# A helical minibinder against cyclic pyranopterin monophosphate synthase

An isoleucine stands on the outer face of a helix at this site on bacterial cyclic pyranopterin monophosphate synthase. Around it lie other nonpolar side chains, an arginine and several lysines, with a proline-bearing loop to one side.

Target sequence: MSELTHVRADGSAHMVDVTGKNETSRTAVAEGFVKMRGDVVKQLFSAGLPKGDALPVARIAGIMGAKKTPDIIPLCHPLPLGKITVDFFELTDGVRIEASVKTRGVTGVEMEALTAVSTAALTVYDMIKAVDKMAVIDGIRVLSKTGGKSGDWSVQ

The binder has 64 residues, and its helices 1 and 2 are joined by a loop.

Starting sequence: SEEARETAEDIAYTKNVIKTFKQYLADDDSGKEDLSDEYRAEVERTVAQNEKNLAKLQRKQRAL

The structures and outcomes described here are all computed, and none has been measured. The prediction finds no reliable placement on the target for the starting design. Each mutant carries swaps in the binder and is made from, and compared with, the best design so far.

## Beside the target's P50 loop

The mutant with D10N and T14V, both in helix 1, comes out far ahead in the prediction. The binder now takes a defined position, with its N10 resting against target P50 and its V14 grazing target K51. One swap removes a negative charge and the other trades a hydroxyl for a methyl, so this face may be easier to bury, though neither can be credited alone. Both swaps are carried forward.

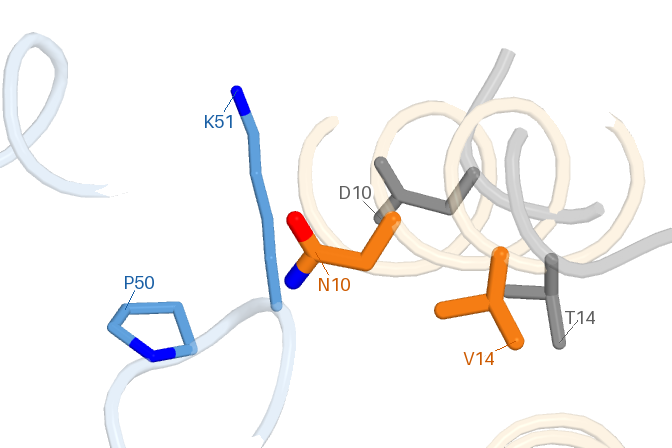
D10N and T14V beside target P50 and K51, with old side chains in gray, new ones in orange and target residues in blue. In every panel, a dashed line is a polar contact in that particular model; the text follows the consensus of the predictions, so the two can differ.

N53Q, in helix 2, comes out behind. Binder N53 only brushes target K51 and G52, whereas the longer glutamine lies against both and hydrogen bonds to the backbone of target P50. Binder E42 also settles against target R59. These added contacts do not explain the setback, and N53 stays.

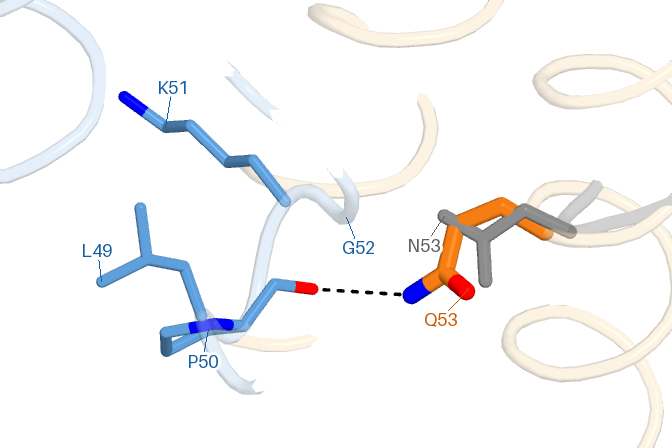
N53Q with the target's L49, P50, K51 and G52.

## The tyrosines of helix 1 and the connecting loop

With Y24L, the design falls behind in the prediction. Binder Y24 spans target I60 and M64, while leucine reaches only M64. A new backbone hydrogen bond from binder D34 to target K67 does not make up the difference. The smaller side chain probably covers too little of this nonpolar patch.

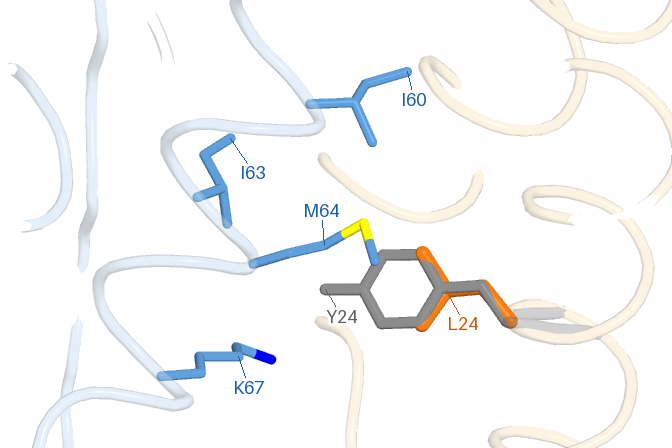
Y24L with target I60, I63, M64 and K67.

Y13P leaves the mutant far behind. The binder's tyrosine lies against target K51 and M127, and proline keeps only the K51 contact. Proline also lacks the backbone NH needed for helical hydrogen bonding, so a disturbed helix 1 may add to the cost.

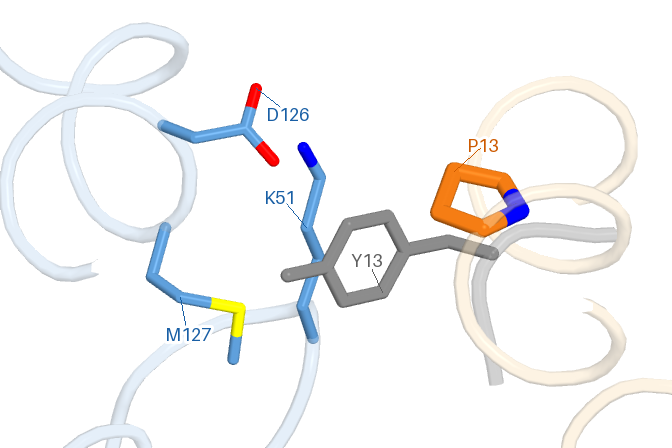
Y13P near target K51, D126 and M127.

Pairing Y24F with the loop swap E33H puts the design far behind in the prediction. Phenylalanine still covers target I60 and M64. Histidine touches target K67 and makes a backbone hydrogen bond to it, but the glutamate's salt bridge is gone. The binder also shifts: its V17 leaves target V57, and its Y39 moves from target I60 to target R59, T85 and V86. Losing the charge pair is a plausible cause, although the missing tyrosine hydroxyl cannot be ruled out.

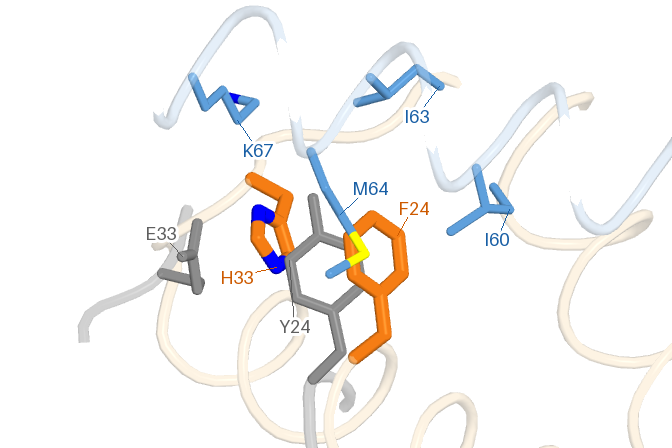
Y24F and E33H alongside target I60, I63, M64 and K67.

## Around the target's R59, I60 and K51

E42I, in helix 2, comes out far behind. Binder E42 forms a salt bridge with target R59, and with isoleucine in its place the binder can no longer be positioned reliably. A nonpolar side chain cannot complement the arginine's charge, which suggests that this pairing helps anchor helix 2.

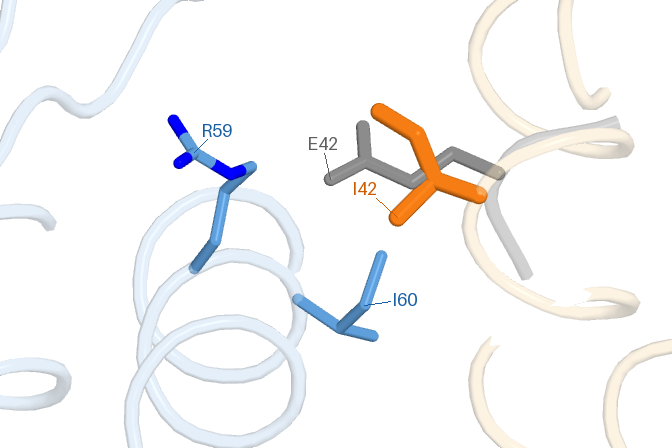
E42I next to target R59 and I60.

The mutant combining N10D and Y24D lands far behind in the prediction. In the best design so far, N10 meets target P50 and Y24 covers target I60 and M64; the mutant has no dependable arrangement on the target. N10D restores the starting residue, and Y24D brings a short, charged side chain to a nonpolar patch. Either could be costly to bury.

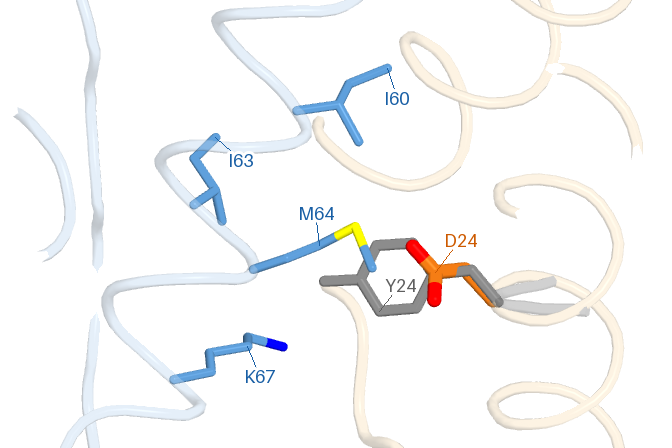
Y24D, laid onto the earlier design's pose, with target I60, I63, M64 and K67.

Together, N10I and Y13K come out far behind. Isoleucine touches target K51 as well as P50. The new lysine keeps the tyrosine's contact with target K51 but loses target M127, and it sits close to the positive charges of target K51 and K129, where repulsion is likely. Farther along, binder Y39 moves from target I60 to I84, and binder T46 leaves target P56. The share due to each swap is unknown.

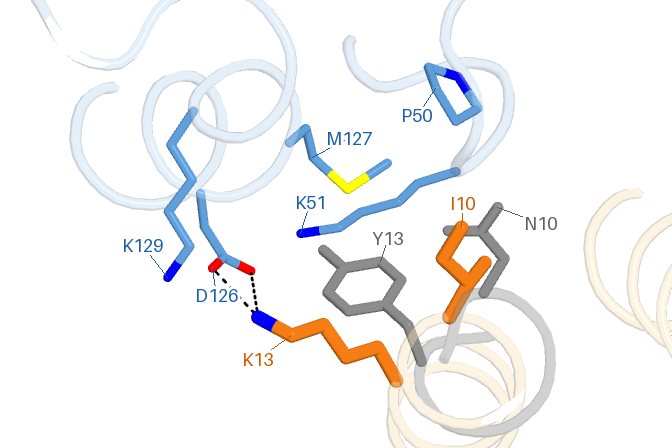
N10I and Y13K among target P50, K51, D126, M127 and K129.

## Over the target's P56, V57 and I60

N10F with F21Y, both in helix 1, finishes far behind in the prediction. Beforehand, binder F21 sits on target V57 and I60, and binder N10 on target P50; afterwards, no trustworthy placement emerges. The added hydroxyl may lack a partner among nonpolar side chains, or a ring at position 10 may be too bulky for the target's loop.

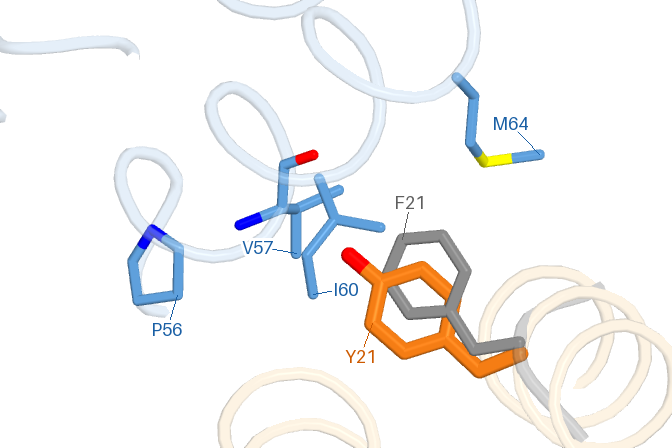
F21Y, laid onto the earlier design's pose, with target P56, V57, I60 and M64.

The single swap Q49I, in helix 2, puts the mutant far behind. Binder Q49 makes only glancing contact with target P56, yet with isoleucine the binder's position becomes uncertain. So small a contact does not explain so large an effect.

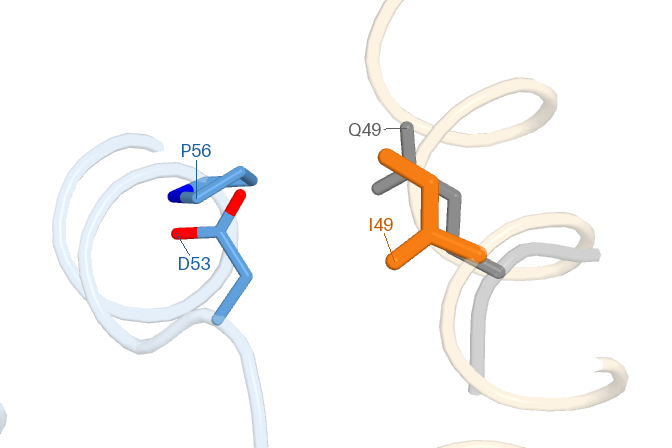
Q49I beside the target's D53 and P56.

F21W on its own comes out far behind. The phenylalanine's fit against target V57 and I60 gives way to a complex that cannot be modelled with confidence. Tryptophan is also aromatic and largely nonpolar, so its greater size or different shape is the likely difficulty.

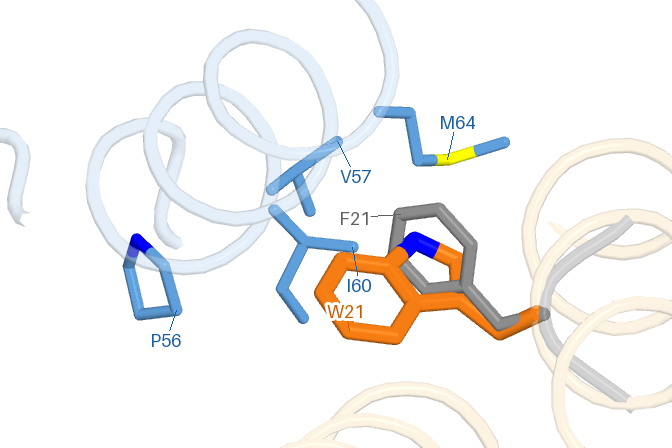
F21W, laid onto the earlier design's pose, with target P56, V57, I60 and M64.

When N10S accompanies F21W, the mutant is far behind the best design so far. No reliable interface replaces the contacts of binder N10 with target P50 and of binder F21 with target V57 and I60. F21W has this effect alone, so the result says little about serine except that it offers no rescue.

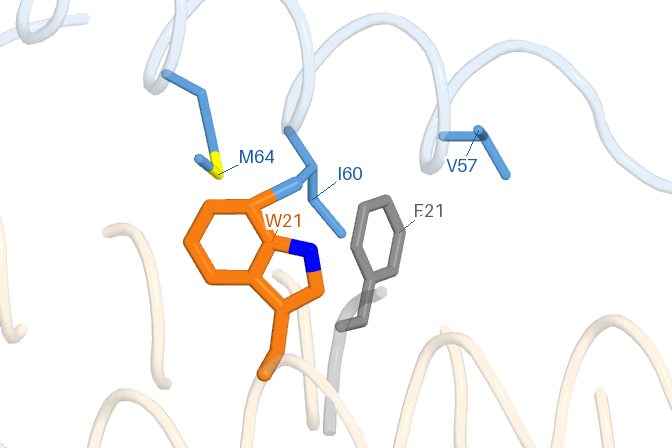
F21W with target V57, I60 and M64.

Swapping in methionine on both helices, F21M and T46M, sends the design far behind in the prediction. Binder F21 and T46 converge on target I60, with F21 also touching target V57 and T46 target P56. The mutant has no settled position. Flexible methionines may fit less precisely than a rigid ring and a compact threonine, but the two effects cannot be separated.

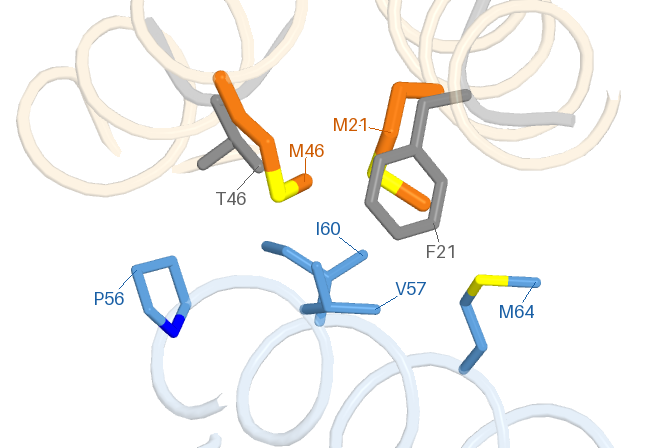
F21M and T46M around target P56, V57, I60 and M64.

F21V combined with the loop swap E33L comes out far behind. The binder again lacks a credible placement. Valine has less reach than phenylalanine toward target V57 and I60, and leucine cannot reproduce the salt bridge from binder E33 to target K67. Either loss, or both, could be responsible.

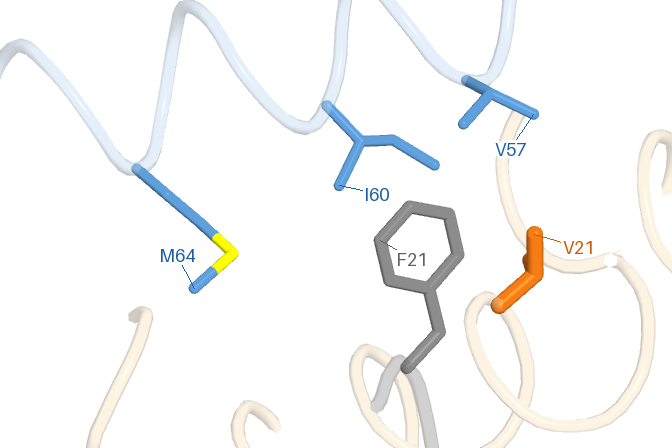
F21V with target V57, I60 and M64.

## The flanks at target M127 and I63

For N10I with Y13F, the prediction places the mutant far behind. Local contacts survive: phenylalanine meets target K51 and M127 as tyrosine does, and isoleucine adds target K51 to the P50 contact. On helix 2, however, binder Y39 and T46 both lose target I60, and Y39 hydrogen bonds to the backbone of target I84 instead. The other N10I mutant shows a similar rearrangement, which hints at the isoleucine, but both also lack Y13.

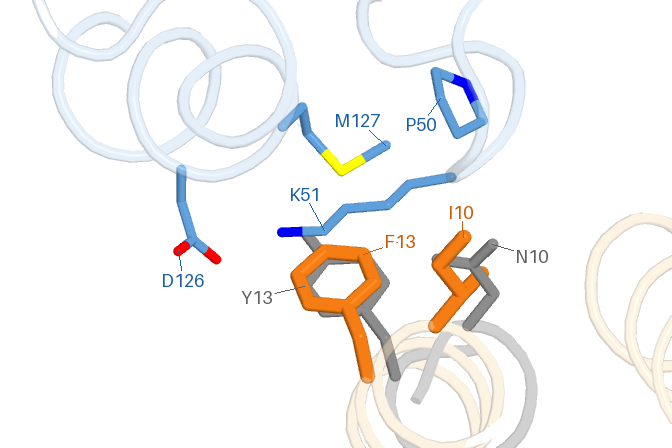
N10I and Y13F near target P50, K51, D126 and M127.

Y39L, in helix 2, comes out far ahead in the prediction. The binder's tyrosine touches target I60 and I63 and hydrogen bonds to the I60 backbone; leucine keeps only the I63 contact. The gains appear in the binder's loop, where E33 adds contact with target M64 and a salt bridge to target K68, and D34 makes a backbone hydrogen bond to target K67. The smaller side chain may let this end of the binder sit closer. The swap is kept.

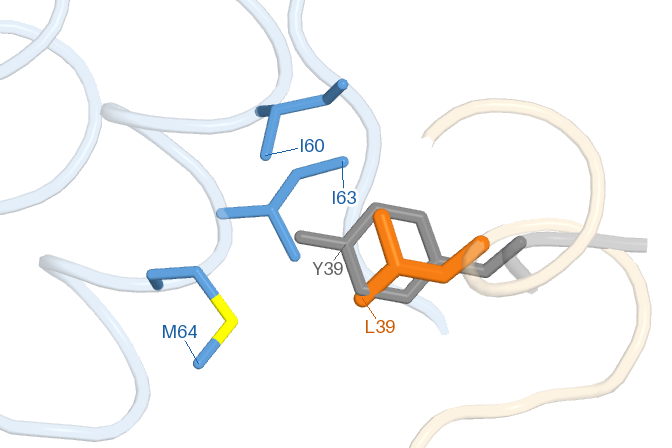
Y39L with target I60, I63 and M64.

## The whole interface

The best design overall carries D10N, T14V and Y39L. It comes out far ahead of the starting design, and its interface is predicted with confidence.

Final sequence: SEEARETAENIAYVKNVIKTFKQYLADDDSGKEDLSDELRAEVERTVAQNEKNLAKLQRKQRAL

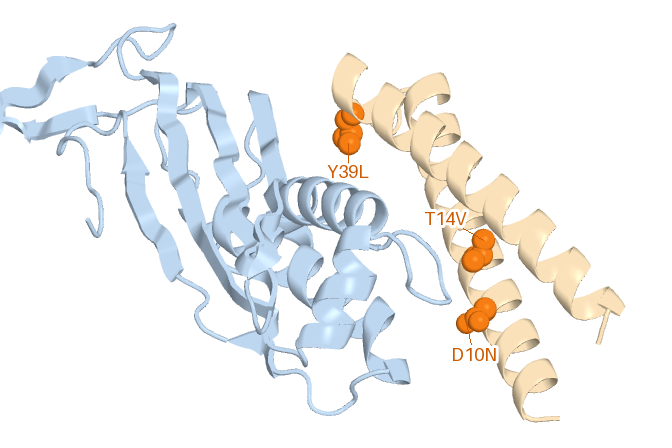
The final complex, with the target in pale blue, the binder in pale orange and side chains that differ from the start as orange spheres.

The predictions favor a close nonpolar fit along the target helix that runs through I60. Binder F21, Y24, V43 and T46 surround that isoleucine, while binder V17 meets target V57, L35 meets target M64 and L39 meets target I63. Phenylalanine is preferred at binder position 21, although only tryptophan is tested there alone. Tyrosine fares better than leucine at 24, and the reverse holds at 39.

At the edges, the favored design pairs acidic side chains with the target's basic ones: binder E42 with target R59, and binder E33 with target K67 and K68. Near the target's P50 loop, it has uncharged N10 and V14, keeps the short N53 for a hydrogen bond to the backbone of target K51, and uses Y13 to span target K51 and M127.

The predictions argue against enlarging binder F21, lengthening N53, putting proline at 13, or replacing E42 or Q49 with isoleucine. Less directly, the paired swaps caution against lysine at 13, aspartate at 24, acidic or bulky nonpolar residues at 10, and removing the charge at 33.